# Reading a minibinder's interface with a nucleotidyltransferase

A phenylalanine on one helix of the target, a nucleotidyltransferase, offers an oily ring amid charged side chains. A 63-residue helical minibinder is modelled against this patch. All structures and binding effects here are computed, and none comes from experiment.

Target sequence: MERLRQRYEDAKRALKTLEEVINEPYSLVVRDATIQRFEYTFEAVWKFLREYLRNKEGIICNSPKSCFRETFGLGFLKEEEAAEFLEMTDRRNETSHTYKEEVAQLIYSKTKGYFFLMQNLVNKLVDKL

Starting binder: SENVSDEERRELRRLARAALREIELGRDRRRMMAQVRRAAGAGASFDELANILRAWYRVFSEP

Predicted starting complex, target first:
């Protein structure tokens, strides 16, 4: 429980920082901040999910995609939501390549939608505690 | 069962095999089949059963 609470607090804090930037007017500085905050928010959220699955469901998953598939299998994500989280994982894995303009623009263009998906998942998991 | 024709039953088996080819872990395979079985026992239509199988296929067929 203590580890699960710590993961939740990390995810909540990360989501707050991402929320603060997703509605700022576009600039290259805002885009860089948005992508950085997406990157660490994604890490915090999937690690919270991983700990939730281990602690509350007895499920071991060691990658973001495996954790999202387990969450779908439990019925906590609809098909469309699960598909979005799988695609989000690909965008997260591409964050090291944002020196490429097309990669940075793609990730940035999707981050607001990803924020709401991640916020909704975290809220749903907390409601089950 | 009695809510689906023989042709529809053959199609459901095809969809199930396609999804099972994408699902590596036995527990995930069992979860899919349990969901289908529960829906069938509740009187789900062919379309509803097919949609369950297609959802599992889509989620597990991602690279």
């Amino acid at each position: 429980m203590e580890r699960l609470r710590q993961r939740y607090e990390d995810a909540k804090r990360a989501l707050k920082t991402l929320e603060e930037v997703i509605n700022e007017p576009y600039s290259l500085v805002v885009r860089d901040a948005t992508i950085q905050r997406f990157e660490y928010t994604f890490e915090a959220v999937w690690k919270f999910l991983r700990e939730y699955l281990r602690n509350k469901e007895g499920i071991i998953c060691n990658s973001p995609k495996s954790c999202f598939r387990e969450t779908f299998g439990l019925g906590f994500l609809k098909e469309e939501e699960a598909a979005e989280f799988l695609e989000m994982t690909d965008r997260r894995n591409e964050t090291s390549h944002t020196y490429k303009e097309e990669v940075a623009q793609l990730i940035y263009s999707k981050t607001k939608g990803y924020f709401f998906l991640m916020q909704n998942l975290v809220n749903k998991l907390v409601d089950k505690l | 069962s009695e809510n689906v024709s023989d042709e529809e039953r053959r199609e459901l088996r095809r969809l199930a095999r396609a999804a099972l080819r994408e699902i590596e872990l036995g527990r995930d395979r069992r979860r899919m089949m349990a969901q289908v079985r529960r829906a069938a026992g509740a009187g789900a239509s062919f379309d509803e059963l097919a949609n369950i199988l297609r959802a599992w296929y889509r989620v597990f067929s991602e690279p």

The phenylalanine is target F72, and binder W56, V59 and F60 meet it from helix 3. Nearby, binder A55 and R58 touch target E79, while R27 and R31 on binder helix 2 form salt bridges with target E70. Every mutation is made in the binder, on the current lead, meaning the best design so far.

## Variant 1

Does A to L at position 55 make the binder hold the target more tightly?

Result: Seemingly not; its predicted grip loosens greatly. Binder A55 rests against target E79, and with leucine no reliable pose emerges. The space may be too tight for a bulky side chain.

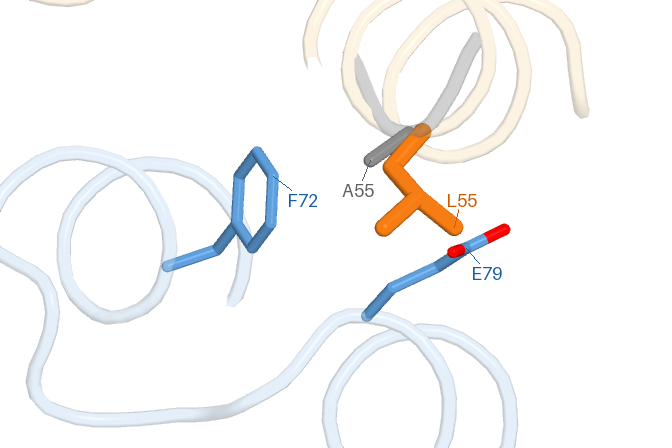
A to L at position 55, overlaid on the earlier pose, with the old side chain gray, the new one orange and target F72 and E79 blue. Here and below, any dashes link polar atoms that lie close in one sampled model; the discussion ignores those that don't recur across predictions.

## Variant 2

Do R to Y at position 27 and W to H at position 56 reduce affinity?

Result: Yes, predicted affinity falls sharply. Binder R27 pairs with target E70 and binder W56 covers target F72 and G73, but the variant cannot be placed confidently. Smaller, more polar histidine may cover that patch poorly, though either mutation could be responsible.

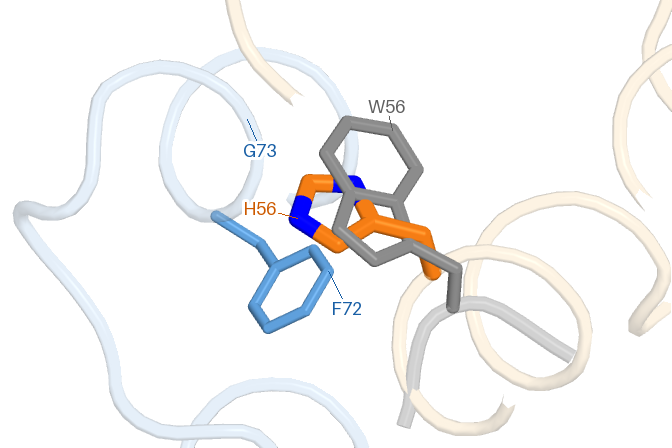
W to H at position 56, with target F72 and G73.

## Variant 3

Could you say whether L to R at position 25 with R to A at position 58 is a favourable change?

Result: No, it is predicted to be unfavourable. Binder L25, in a loop, only grazes target E70, whereas binder R58 lies against target E79 and forms a salt bridge with it. Alanine cannot keep that bridge, but the new pose is uncertain and the mutations' effects are inseparable.

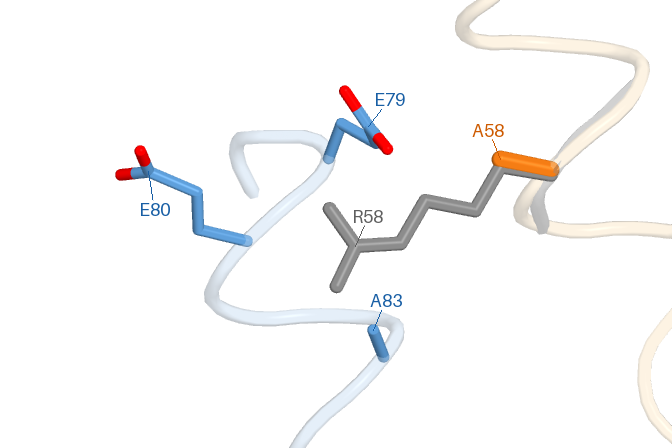
R to A at position 58, with target E79, E80 and A83.

## Variant 4

Does W to M at position 56 damage the interface?

Result: Yes, predicted binding suffers badly, and no dependable pose remains. Methionine is hydrophobic, but its flexible chain probably cannot replace a broad ring over target F72 and G73, where glycine leaves the backbone exposed.

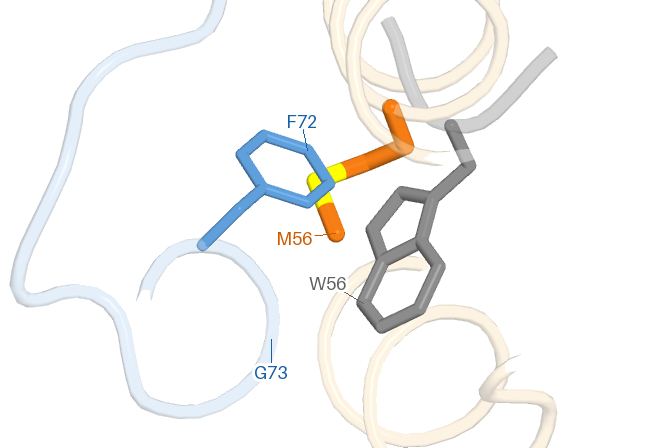
W to M at position 56, overlaid on the earlier pose beside target F72 and G73.

## Variant 5

How do R to K at position 27 and F to L at position 60 affect complex formation?

Result: It is predicted to be strongly disfavoured. Binder R27 bridges to target E70, and binder F60 leans on target R69 and F72. The mutations preserve charge and hydrophobicity, yet the pose becomes uncertain, suggesting that shape matters at one or both positions.

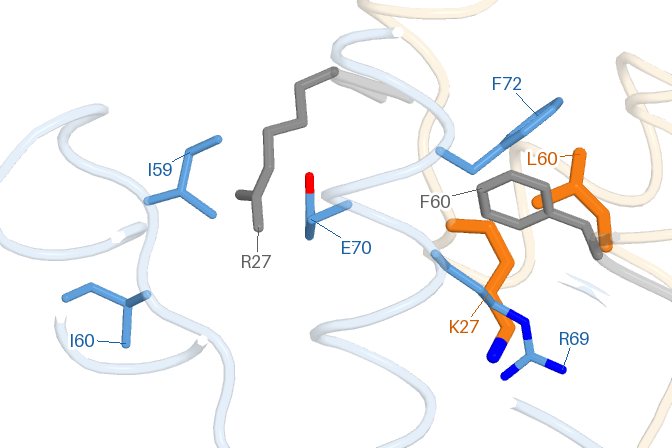
R to K at position 27 and F to L at position 60, overlaid on the earlier pose near target I59, I60, R69, E70 and F72.

## Variant 6

Does F to I at position 60 favour binding or disfavour it?

Result: It strongly disfavours predicted binding and leaves the binder's placement unclear. A flat ring can lie along target R69 and against F72, a fit that branched isoleucine probably cannot copy.

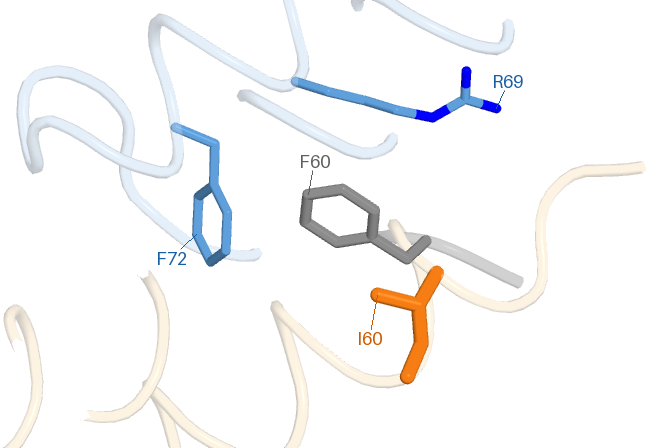
F to I at position 60, with target R69 and F72.

## Variant 7

Does R to Y at position 27, alone, tighten the binder's hold?

Result: Seemingly not; its predicted grip stays similar. Tyrosine trades the salt bridge with target E70 for a hydrogen bond and packs against target I59 and E70, while binder R58 loses its packing against target E79. Gains and losses may cancel, which points to histidine as the likelier problem in variant 2. The starting design remains the current lead.

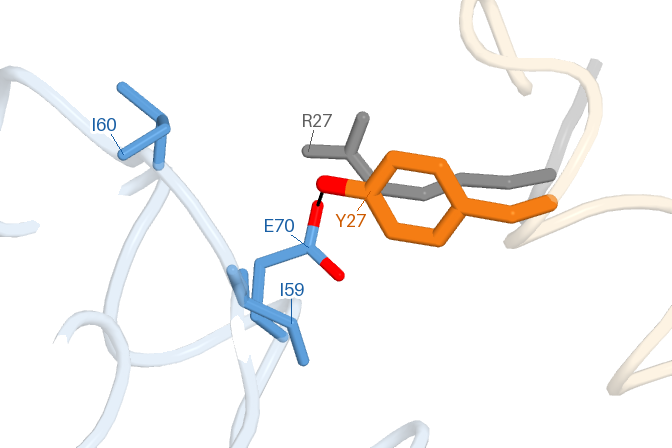
R to Y at position 27, with target I59, I60 and E70.

## Variant 8

Does V to A at position 59 reduce affinity?

Result: Yes, computed affinity drops steeply. Binder V59 nestles among target R69, F72, E79 and A82, with a backbone hydrogen bond to R69. Alanine yields no trustworthy pose, plausibly because it leaves this hollow underfilled.

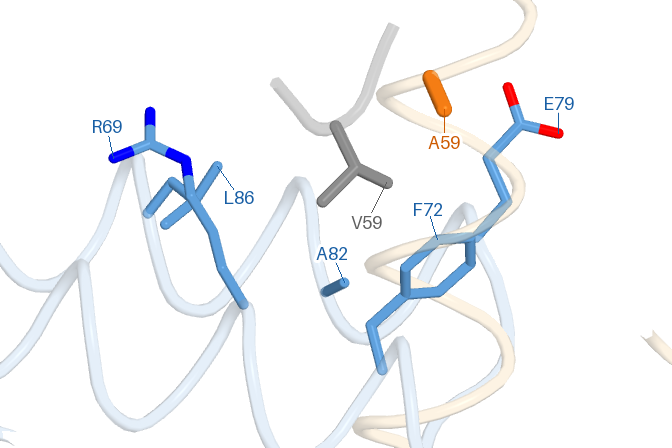
V to A at position 59, overlaid on the earlier pose among target R69, F72, E79, A82 and L86.

## Variant 9

Is D to K at position 28 a favourable change?

Result: No, it is predicted to be highly unfavourable. Binder D28 sits near the like charge of target E70, so lysine looks helpful, yet no convincing pose results. The contacts do not explain this loss.

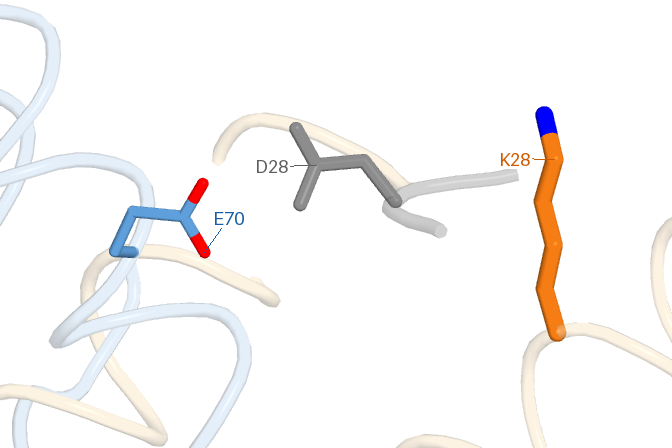
D to K at position 28, overlaid on the earlier pose near target E70.

## Variant 10

Can you tell whether W to F at position 56 damages the interface?

Result: Yes, binding is expected to suffer, and the pose is uncertain. Phenylalanine is still aromatic, but its smaller ring may cover target F72 and G73 less fully.

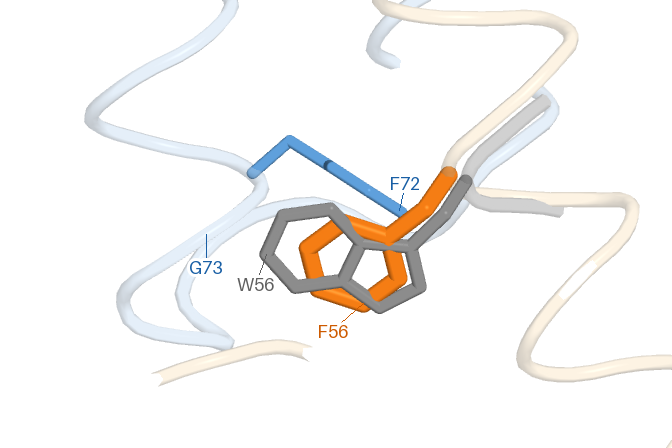
W to F at position 56, with target F72 and G73.

## Variant 11

What does R to K at position 58 do to complex formation?

Result: Complex formation is predicted to be heavily disfavoured. Lysine keeps the charge but gives no reliable placement. Arginine's reach and flat, forked tip may be what lets it both pack and pair with target E79.

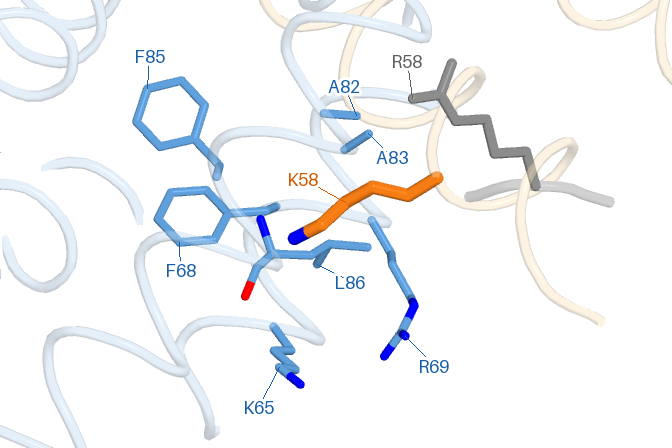
R to K at position 58, overlaid on the earlier pose with target K65, F68, R69, A82, A83, F85 and L86.

## Variant 12

Do R to M at position 27 and A to S at position 55 favour binding or disfavour it?

Result: They disfavour it in the prediction. Methionine cannot form the salt bridge to target E70, and serine adds a hydroxyl where alanine touches target E79. With the pose unresolved, neither mutation can be singled out.

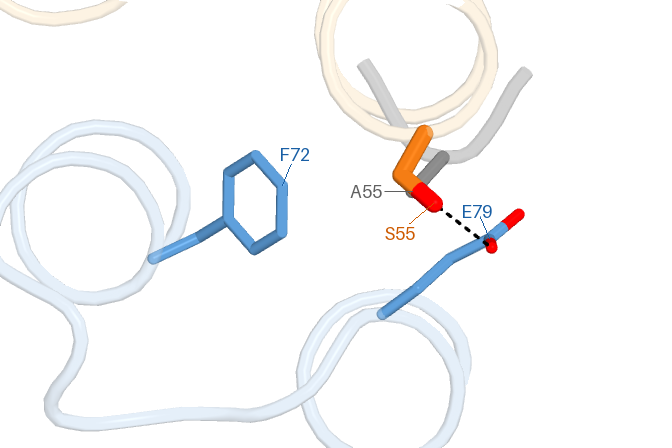
A to S at position 55, with target F72 and E79.

## Variant 13

Do L to T at position 25 and V to M at position 59 give a tighter hold?

Result: Seemingly not; the modelled grip loosens, and the binder has no clear placement. Methionine may be too long for valine's hollow beside target F72. Binder L25 only brushes target E70, but its mutation could also contribute.

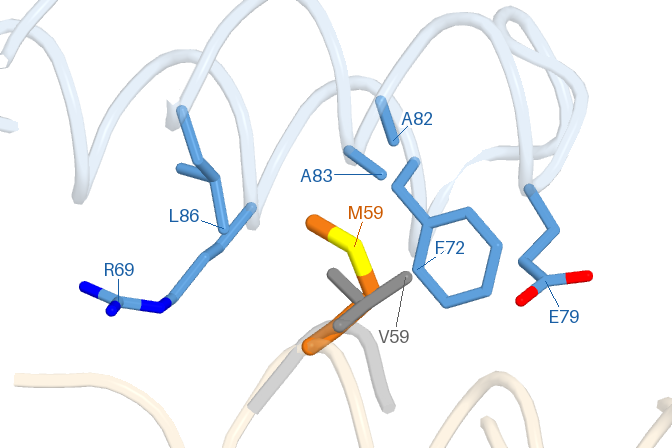
V to M at position 59, with target R69, F72, E79, A82, A83 and L86.

## Variant 14

Does V to I at position 59 reduce affinity?

Result: No, it raises predicted affinity greatly. Binder I59 keeps valine's packing and backbone hydrogen bond, and also reaches target A83. One extra carbon on a similarly branched side chain seems to fill the hollow better. This variant becomes the current lead.

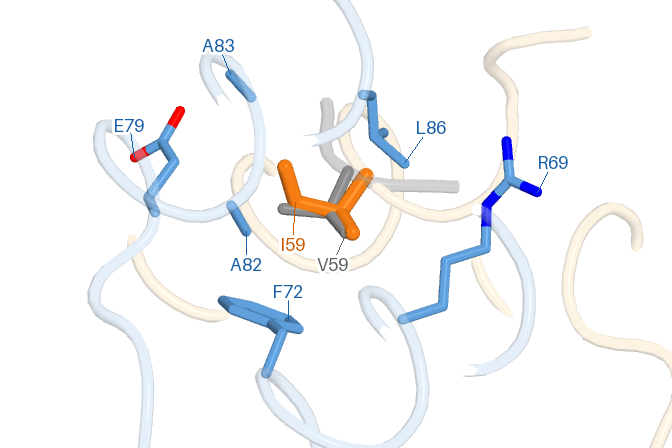
V to I at position 59, with target R69, F72, E79, A82, A83 and L86.

## Variant 15

Could you say whether R to E at position 30 with E to S at position 62 is favourable?

Result: Yes, it is predicted to be favourable. Binder position 30, on helix 2, has no lasting target contact before or after. In the binder's terminal loop, S62 gives up glutamate's packing against target L86, keeps the backbone hydrogen bond to target R69 and adds a side-chain one. That bond may help, though neither mutation is tested alone. Both are carried into the current lead.

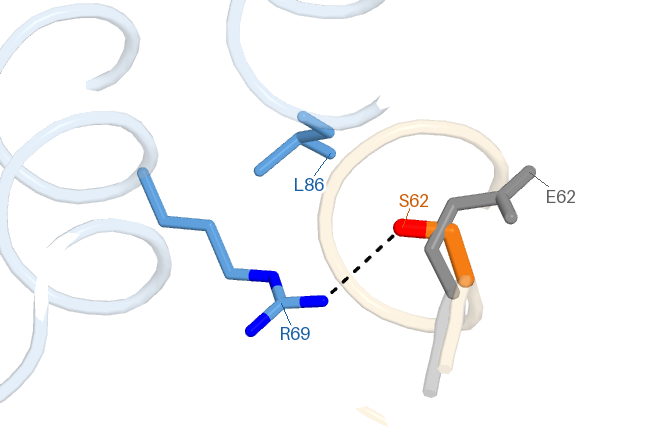
E to S at position 62, with target R69 and L86.

## Variant 16

Do E to K at position 22 and W to F at position 56 damage the interface?

Result: Yes, predicted binding suffers severely. Position 22, on binder helix 1, makes no stable target contact either way. Binder F56 still touches target F72 and G73, but binder S62 loses its side-chain hydrogen bond to target R69, perhaps reflecting a shifted fit.

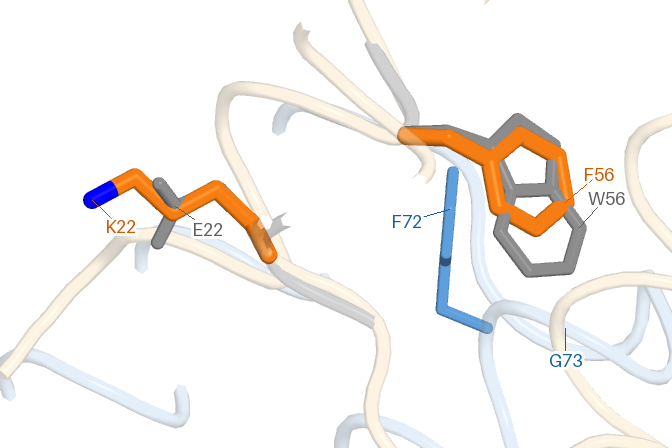
W to F at position 56 and E to K at position 22, with target F72 and G73.

## Variant 17

How do R to L at position 17 and W to F at position 56 affect complex formation?

Result: It is predicted to be strongly disfavoured. Neither residue at position 17, on binder helix 1, engages the target steadily. Binder F56 retains tryptophan's partners, but binder R58 loses a salt bridge that the current lead makes with target E80. The smaller ring may seat helix 3 differently.

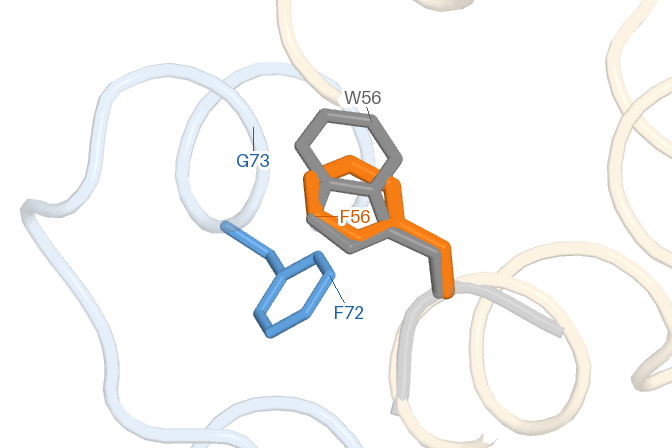
W to F at position 56, beside target F72 and G73.

## Variant 18

Do R to A at position 27 and W to F at position 56 favour binding or disfavour it?

Result: They greatly disfavour computed binding. Alanine removes the salt bridge to target E70, while binder F56 stays on target F72 and G73. Binder Q35 gains a hydrogen bond to the backbone of target G73, apparently too little to compensate.

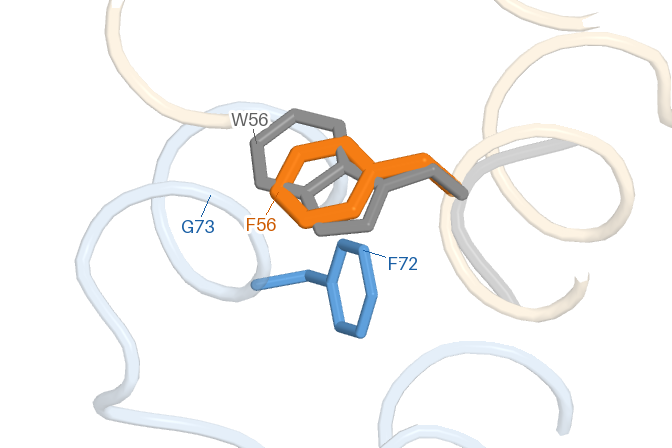
W to F at position 56, shown with target F72 and G73.

## Variant 19

Do A to K at position 19 and W to F at position 56 tighten the hold?

Result: Seemingly not; the predicted grip is far looser. Binder A19, on helix 1, has no persistent target contact, and the variant cannot be placed reliably. Lysine's role is unclear, but every variant with F56 loses ground, which implicates the smaller ring.

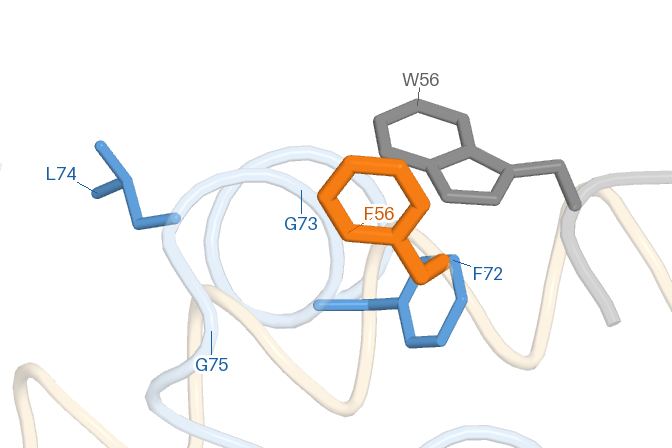
W to F at position 56, overlaid on the earlier pose with target F72, G73, L74 and G75.

## The final design and what the target wants

Variant 15 is the best overall, with a confidently modelled interface and far better predicted binding than the start. It carries V to I at position 59, R to E at position 30 and E to S at position 62.

Final binder: SENVSDEERRELRRLARAALREIELGRDRERMMAQVRRAAGAGASFDELANILRAWYRIFSSP

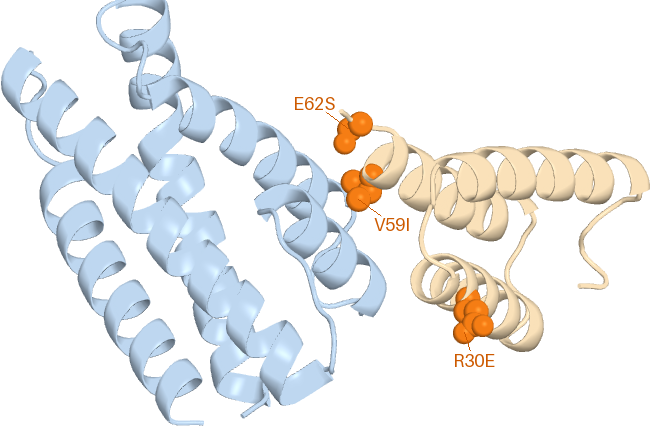
The final complex, with the target pale blue, the binder pale orange and side chains that differ from the start as orange spheres.

The predictions favour a closely fitted hydrophobic cluster on binder helix 3 around target F72: tryptophan at position 56, isoleucine at 59 and phenylalanine at 60. Beside it, they prefer a small alanine at 55 and an arginine at 58 that pairs with target E79 and E80.

At the edges, the favoured design pairs binder R27 and R31 with target E70, although tyrosine serves about equally well at 27. Binder S62 hydrogen-bonds to target R69, with a benefit seen only alongside binder E30, and binder P63 makes a backbone hydrogen bond to target K65.

The predictions argue against smaller side chains at binder position 56, aliphatic ones at 60, leucine at 55, alanine and possibly methionine at 59, and lysine at 28 or 58. Keeping a residue's charge or hydrophobicity is often not enough here, because the target appears to reward precise side-chain shape.